Mutating a nanobody against a bacterial dehydrogenase

The target is a bacterial dehydrogenase, or possibly one domain of it: MAGTLAQAADVELAVAHAKLFVGPFKLQAPPYGSLYLESQKRLMGDSTMEVLRMYQRAGLDLSSDFLDAPDHIAAELEFMYFLIARELQALRTGDREKAFGYLEMQREFHEKYLRPWIEPFVDRIRTASEHEFYTLLAMSLSTFIAKTPVPGTLPERADTLGTKYGAKNRA

The starting nanobody, numbered sequentially along its chain, is: QVQLVESGGALVQPGGSLRLSCAASGFIFNAIAARWYRQAPGKEREWVAGMLVRSGLTSYEDSVKGRFTISRDDARNTVYLQMNSLKPEDTAVYYCNVYSRSSYWGQGTQVTVSS

Predicted complex (target, then binder):
């Protein structure tokens, strides 16, 4: 009996996830930046290609096994993590000029391609989801991404950056 | 090595329909998206429709929504644009695009909507 209830809860969560983010047809909260940033809601539109160009400026290509659009929320969050980790690495080797470059990319990416669509995305999740998990996830995204600015100056030490942002470098 | 070839462009009266085809001549590994663009005389190329290959999620420019449908046929390695209720404003060269790790473009097919 307990296993049946746990399995039913897993199904309810999977159904909520599909309605919000996956499909099949109309998504309640599609997780792609261009659908919020562009007035025409263009999949793989100009803003998507600008996100990809930011990845390329950082020396990245998408993994060959990542078969979704570059402006999917998961990819954009992973990119922010990468930039923070590279800043931390540069600070640890004493290359403050390189570290500042990664910080500037964090600010540009956050302000142009991440923050501007997080509140509309969170609002869609809150309005559409009846599952508590996704409501809490939406609040976390709002707090962490929309309301927490990227710092304007380098931290003094790399371990302070790691504590402040939770970044993992060389671990 | 891989070429996209569009076909199906024609002269058609307002209110008519056309189906554009975009056939790939080779294998495009790990395609992410298929898109249609168009370029009218004297204008910049504009996005018309897009589809994510894996999920099938589609989106359309507002001016064509409800009239145009992007689709694909994996067996034929072909992407389609079904265009219904055509208007003079739809007159343009239509370009197919497939994105993987880079963009692959076709040479375009002319659509003319005129009485």
């Amino acid at each position: 009996m307990a296993g049946t209830l746990a399995q039913a809860a897993d199904v309810e969560l999977a159904v909520a996830h599909a309605k919000l983010f996956v499909g099949p047809f109309k998504l309640q909260a599609p997780p792609y930046g261009s659908l919020y940033l562009e007035s025409q809601k263009r999949l793989m539109g100009d803003s998507t290609m600008e996100v990809l160009r930011m990845y390329q400026r950082a020396g990245l290509d998408l993994s060959s096994d990542f078969l979704d659009a570059p402006d999917h929320i998961a990819a954009e969050l992973e990119f922010m993590y990468f930039l923070i980790a590279r800043e931390l690495q540069a600070l640890r080797t004493g290359d403050r000029e390189k570290a500042f470059g990664y910080l500037e990319m964090q600010r540009e990416f956050h302000e142009k391609y991440l923050r501007p669509w997080i509140e509309p995305f969170v609002d869609r999740i809150r309005t559409a989801s009846e599952h508590e998990f996704y409501t809490l996830l939406a609040m976390s995204l709002s707090t962490f991404i929309a309301k927490t600015p990227v710092p304007g100056t380098l931290p003094e030490r790399a371990d302070t950056l790691g504590t402040k942002y939770g970044a993992k470098n060389r671990a | 090595q891989v070429q996209l070839v569009e076909s199906g462009g024609a002269l058609v009266q307002p209110g008519g329909s056309l189906r554009l085809s975009c056939a790939a001549s080779g294998f495009i590994f790990n395609a992410i998206a298929a898109r249609w663009y168009r370029q009218a005389p004297g204008k910049e190329r504009e996005w018309v429709a897009g589809m994510l290959v894996r999920s099938g999620l589609t989106s359309y420019e507002d001016s064509v929504k409800g009239r145009f449908t992007i689709s694909r046929d994996d067996a034929r390695n072909t992407v389609y644009l079904q265009m219904n209720s055509l208007k003079p404003e739809d007159t343009a060269v239509y370009y197919c695009n497939v994105y993987s790790r880079s963009s692959y473009w076709g040479q375009g097919t002319q659509v003319t909507v005129s009485s």

All structures and effects described here are computed rather than measured, and real binding may differ.

What does N30->R/L57->Y/Y99->F do to the starting design? Predicted binding is about the same. In CDR1, N30 hydrogen-bonds to the backbone of target S64 and lies against target L67, whereas arginine only grazes L67. The binder's R54 also loses contact with L67. In CDR2, tyrosine at 57 keeps target L27 and L43 but trades Y32 for P30 and L35. In CDR3, phenylalanine at 99 keeps target M44 and M49 and adds target L52. Gains and losses may cancel, and the starting design remains the baseline.

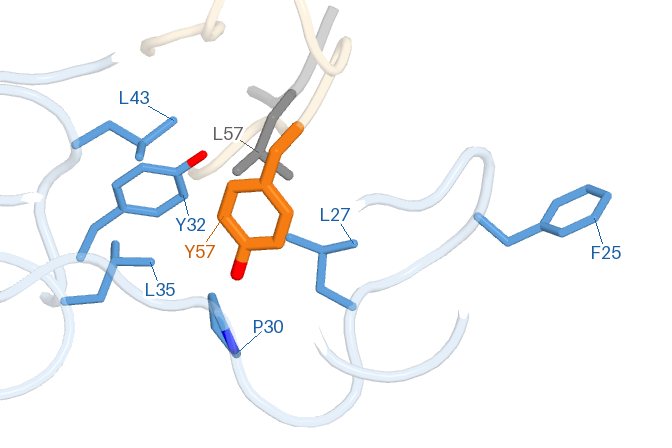
L57->Y is shown near target L27, P30, Y32, L35 and L43, with the old side chain gray, the new one orange and target residues blue. Dashes in these pictures mark polar contacts in a single prediction; the discussion ignores those that don't recur across predictions.

How does L57->Q fare on its own? The calculation finds little difference, so the baseline stays. Leucine rests against target L27, Y32 and L43, while the more polar glutamine keeps only L27. Full coverage of this hydrophobic patch apparently is not essential.

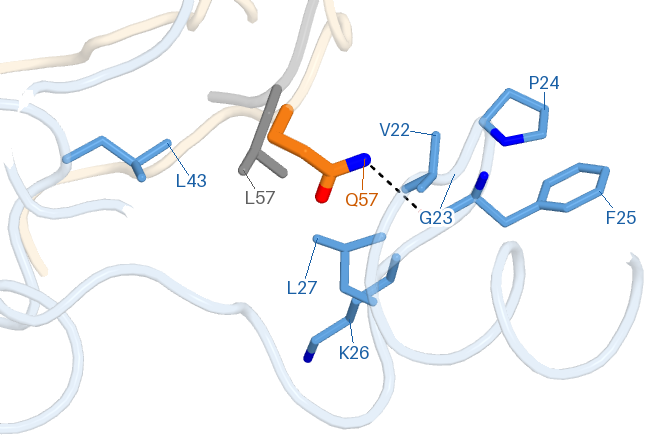
L57->Q is shown with target F25, K26, L27 and L43.

What happens with G50->W/L57->I/Y99->I? This variant is predicted to bind far worse, and the model cannot place it reliably on the target. In the baseline, G50 of CDR2 sits at the edge of target L43, where tryptophan may be too large. The isoleucines alter the side chains that meet target L27, Y32 and L43 and target M44 and M49. Any of these mutations could be responsible.

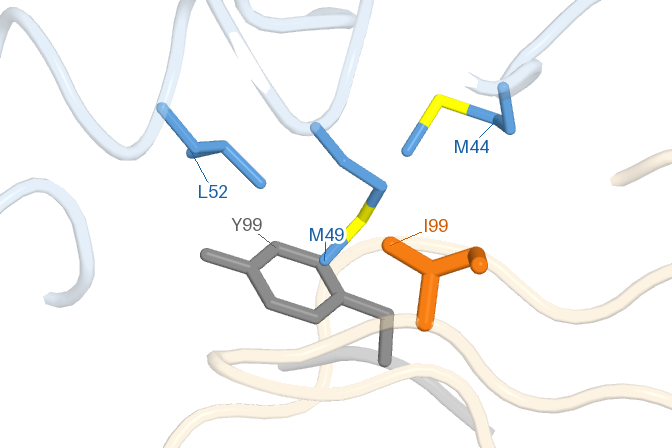
Y99->I is shown with target M44, M49 and L52.

And what of G50->Q/L57->F/S59->G? It is strongly disfavored by the calculation, with no dependable binding mode. All three positions border target L43. Glycine removes the side chain of S59, a CDR2 residue that hydrogen-bonds to the L43 backbone, while the other mutations add bulk nearby. A lost bond and crowding are both plausible causes.

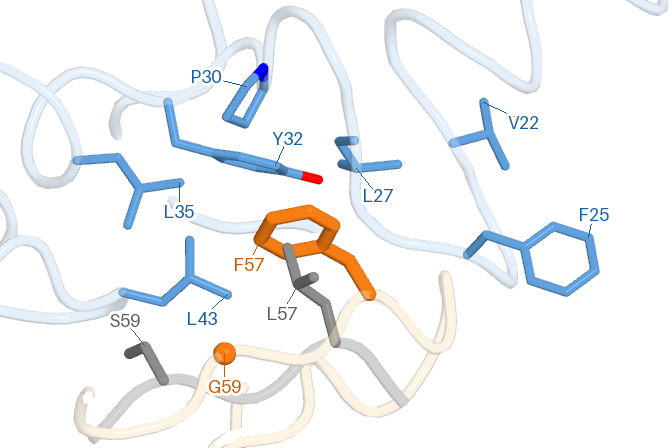
L57->F/S59->G is shown with target L27, Y32, L35 and L43.

How does R35->Y/T58->L/Y99->F compare with the baseline? Predicted binding is much weaker, and the placement of the nanobody becomes uncertain. R35 in CDR1 lies against target M44 and hydrogen-bonds to its backbone, an arrangement that a rigid tyrosine may not reproduce. T58 in CDR2 only brushes target L43. Since Y99->F was tolerated in an earlier combination, suspicion falls mostly on positions 35 and 58.

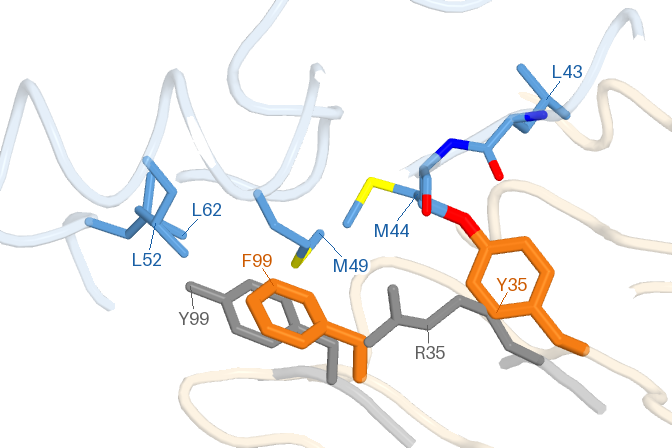
R35->Y/Y99->F is shown with target L43, M44, M49 and L52.

What is the effect of A33->N/R35->E/S59->N? It is predicted to impair binding severely, leaving no trustworthy model of the complex. A33 in CDR1 touches target M44, and asparagine puts a larger, polar group beside that hydrophobic side chain. Glutamate reverses the charge at 35 and cannot donate a hydrogen bond as arginine does. Asparagine at 59 can donate one, but at a different reach from serine. Their separate effects are unknown.

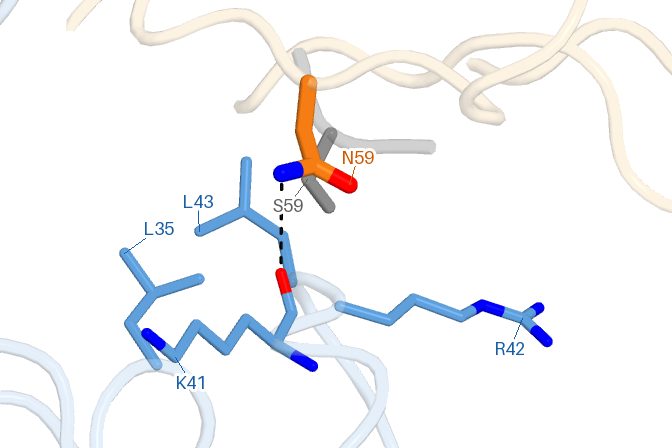
S59->N is shown with target K41, R42 and L43.

What about R35->M/L57->F/Y99->I? This variant is also predicted to bind far worse and has no well-defined position on the target. Methionine retains a long, flexible side chain at 35 but lacks the donor groups that could bond to the backbone of target M44. Position 99 loses its ring beside target M44 and M49, while 57 gains one beside target L27, Y32 and L43. Every replacement of R35 has fared badly, though always alongside other mutations.

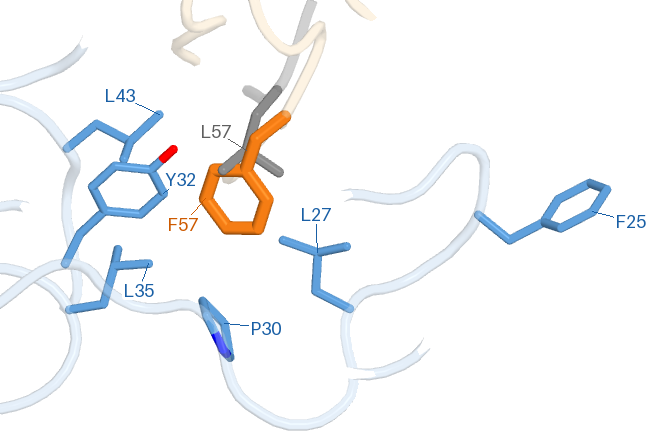
L57->F is shown with target L27, P30, Y32 and L43.

How does the calculation treat A33->F alone? The mutation is disfavored, and no reliable complex emerges. Alanine contacts target M44 with just a methyl group. Phenylalanine is hydrophobic too, so its size is the likely problem: the space beside M44 seems to suit a small residue.

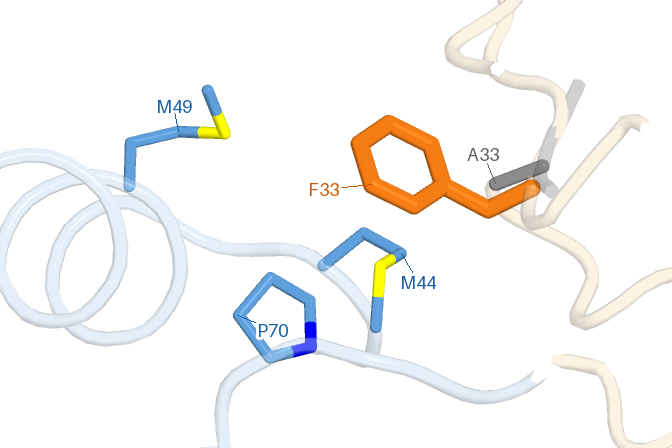
A33->F is shown with target M44, M49 and P70.

What does G50->S do? It is predicted to improve binding and becomes the new baseline. Glycine hardly meets target L43, whereas serine sits against it and hydrogen-bonds to its backbone. A small hydroxyl-bearing side chain appears to fit where the much larger tryptophan and glutamine may not. The gain comes even though the binder's N30 loses its close contact with target L67.

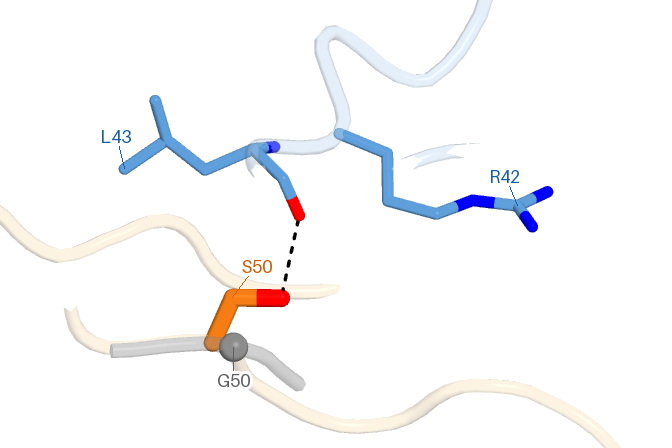
G50->S is shown with target R42 and L43.

What does N30->R do on this baseline? Predicted binding is essentially unchanged, and the mutation is not kept. N30 now only skims target L67, and arginine makes similarly faint contact with target S64 and L67. The position seems too peripheral for the longer, charged side chain to matter much.

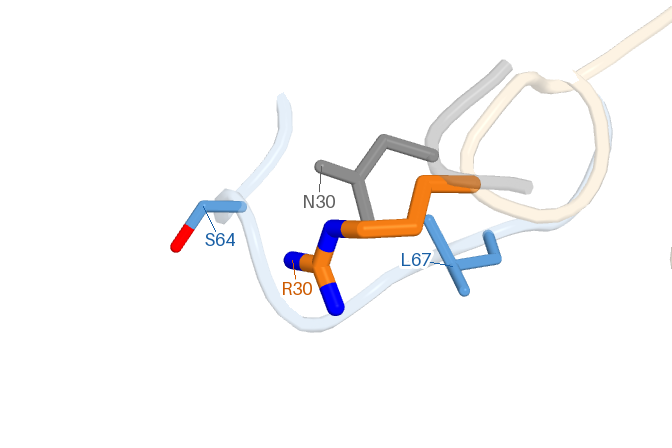
N30->R is shown with target S64 and L67.

How does F29->L/L52->I/Y99->F fare? The calculation rates it about level with the baseline, which stays. Position 29 in CDR1 grazes target L67 with either residue. The binder's L52 in CDR2 contacts target Y32, L43, M44 and A69, and isoleucine retains only L43 and M44. F99 again adds target L52, so a gain there could be masking a loss in CDR2.

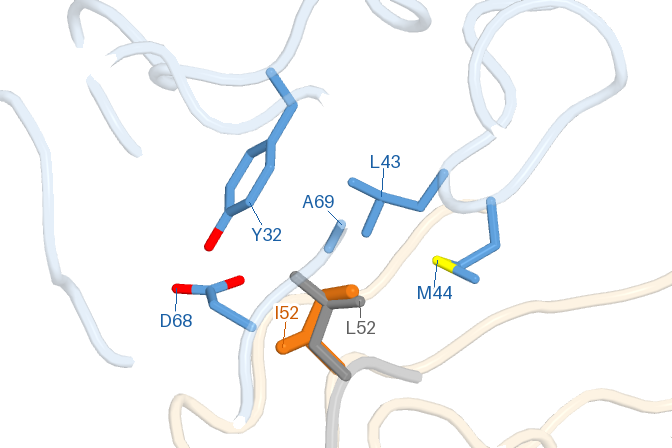
The binder's L52->I is shown with target Y32, L43, M44 and A69.

What follows from R101->K in CDR3? There is no appreciable change in predicted binding, so arginine stays. It hydrogen-bonds to the backbone of target L62 and S63 and rests against L62. Lysine keeps only the bond to L62, and the binder's L52 loses touch with target A69. Those extra contacts seem to contribute little when a long, positive donor remains at 101.

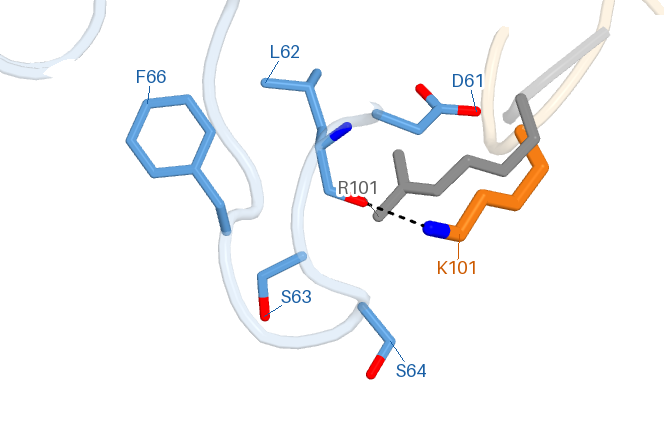
R101->K is shown with target D61, L62, S63 and S64.

What is the result of S59->A? Predicted binding is far weaker, and the model no longer settles on a convincing complex. Alanine differs from serine only by lacking the hydroxyl, so this variant points to the hydrogen bond with the backbone of target L43 as an anchor. Disturbing that bond could also account for the earlier results with glycine and asparagine at 59.

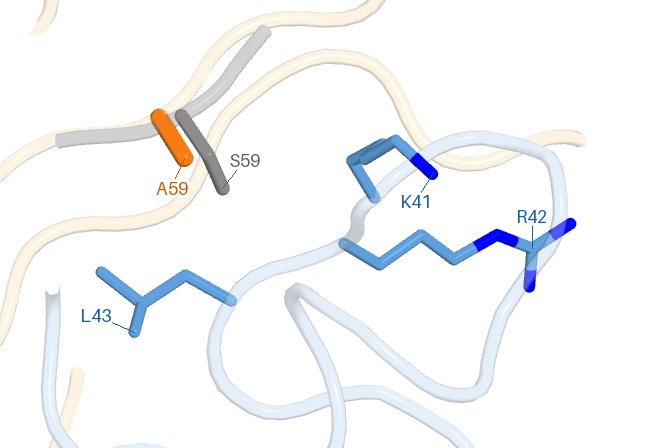
S59->A is shown with target K41, R42 and L43.

How does N30->R/S55->N/S102->R compare? This variant is favored by the calculation, and all three mutations enter the baseline. In CDR2, S55 barely reaches target Y32, while the longer asparagine hydrogen-bonds to it. R30 remains at the fringe of target S64 and L67, position 102 in CDR3 has no lasting target contact before or after, and the binder's L52 loses target A69. The new bond is the most visible explanation, especially as N30->R alone was neutral, but S55->N is not isolated from S102->R.

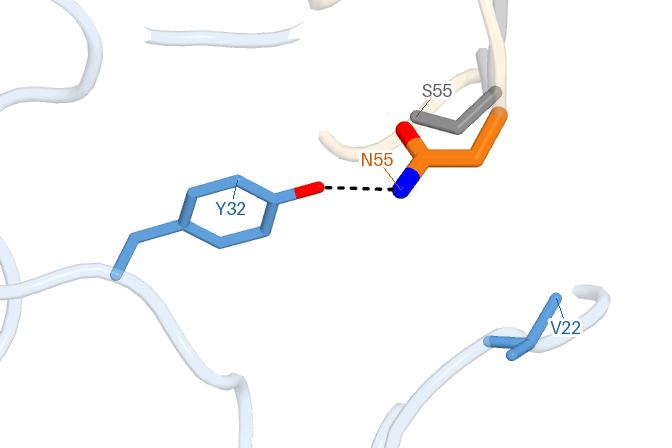
S55->N is shown with target V22 and Y32.

What does L57->I do by itself? It is predicted to bind worse, so leucine stays. Both residues touch target L27, Y32 and L43, so the contacts do not explain the drop. Isoleucine branches next to the backbone and may suit the loop less well. That would fit the tolerance of glutamine and tyrosine on an earlier baseline, since neither branches there.

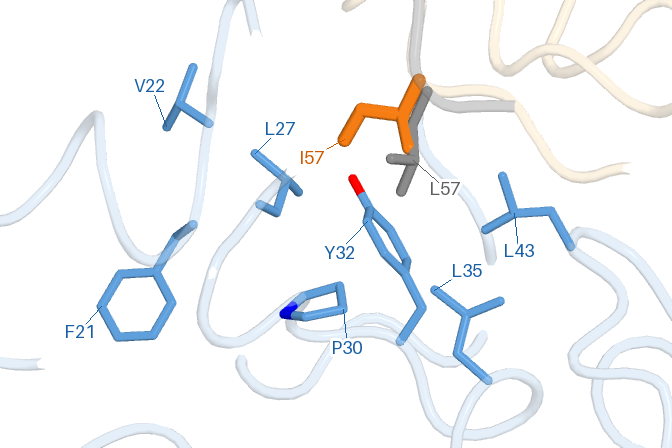
L57->I is shown with target L27, Y32 and L43.

What happens with F29->H/Y99->F/S103->D? Predicted binding is stronger, and this variant becomes the baseline. Phenylalanine at 99 keeps target M44 and M49 and adds target L52, and a ring without a hydroxyl plausibly suits this hydrophobic group. H29 only brushes target L67, as F29 did, and position 103 in CDR3 has no persistent target contact with either residue. Y99->F has also appeared in neutral combinations and never alone, so the credit cannot be assigned to it.

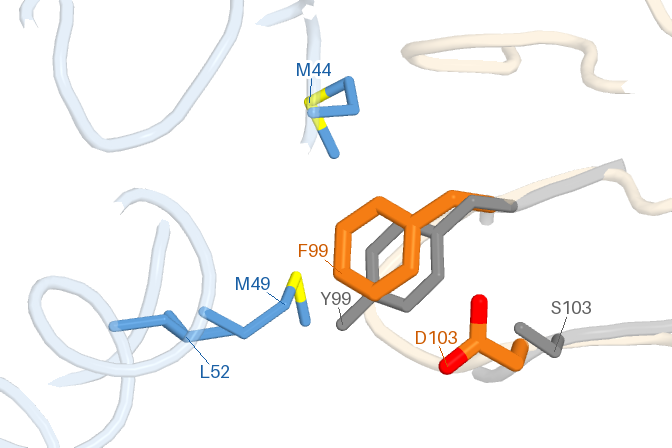
Y99->F/S103->D is shown with target M44, M49 and L52.

And how does F99->M fare? The calculation strongly disfavors it, and phenylalanine stays. Methionine still meets target M44 and M49 but loses target L52, and a hydrogen bond gained between the binder's R101 and the backbone of target L62 does not compensate. Tyrosine also missed target L52 and was tolerated, so the missing aromatic ring is the likelier cause. The poor variants containing Y99->I fit that reading.

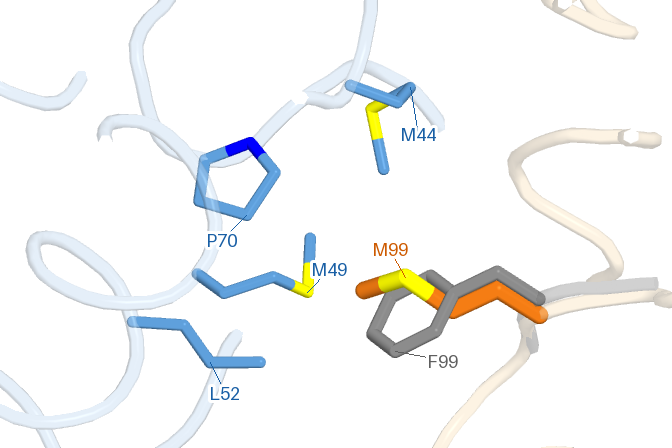
F99->M is shown with target M44, M49, L52 and P70.

The best design overall carries F29->H/N30->R/G50->S/S55->N/Y99->F/S102->R/S103->D. It is predicted to bind far better than the start, with moderate confidence in the modelled interface. Its sequence is: QVQLVESGGALVQPGGSLRLSCAASGFIHRAIAARWYRQAPGKEREWVASMLVRNGLTSYEDSVKGRFTISRDDARNTVYLQMNSLKPEDTAVYYCNVFSRRDYWGQGTQVTVSS

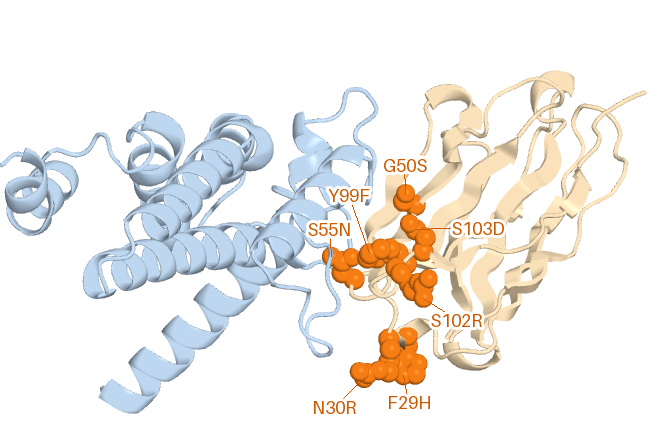
The whole final complex is shown with the target pale blue, the binder pale orange and the side chains that differ from the start as orange spheres.

The predictions favor a binder that grips the target loop containing L43 and M44 through both its backbone and its side chains. Serines at binder positions 50 and 59 hydrogen-bond to the L43 backbone, and each is supported by a single mutation. R35 bonds to the M44 backbone, though its importance is inferred only from combined mutations.

Around these bonds, the favored side chains are hydrophobic and of particular shapes: a small alanine at 33 against target M44, an aromatic ring at 99 against target M44, M49 and L52, and leucines at binder positions 52 and 57 over target Y32 and L43. The binder's N55 adds a hydrogen bond to target Y32. In the final model, the binder's I32 and R54 cover target L67 and D68, framework W47 meets target Q40 and R42, and R101 forms a salt bridge with target D61, though lysine was tolerated at 101 earlier. Positions 29, 30, 102 and 103 have little direct contact.

The calculation argues against removing the hydroxyl at 59, adding bulk at 33, placing isoleucine at 57 or giving up the ring at 99. With less certainty, it also argues against replacing R35 or putting a large side chain at 50.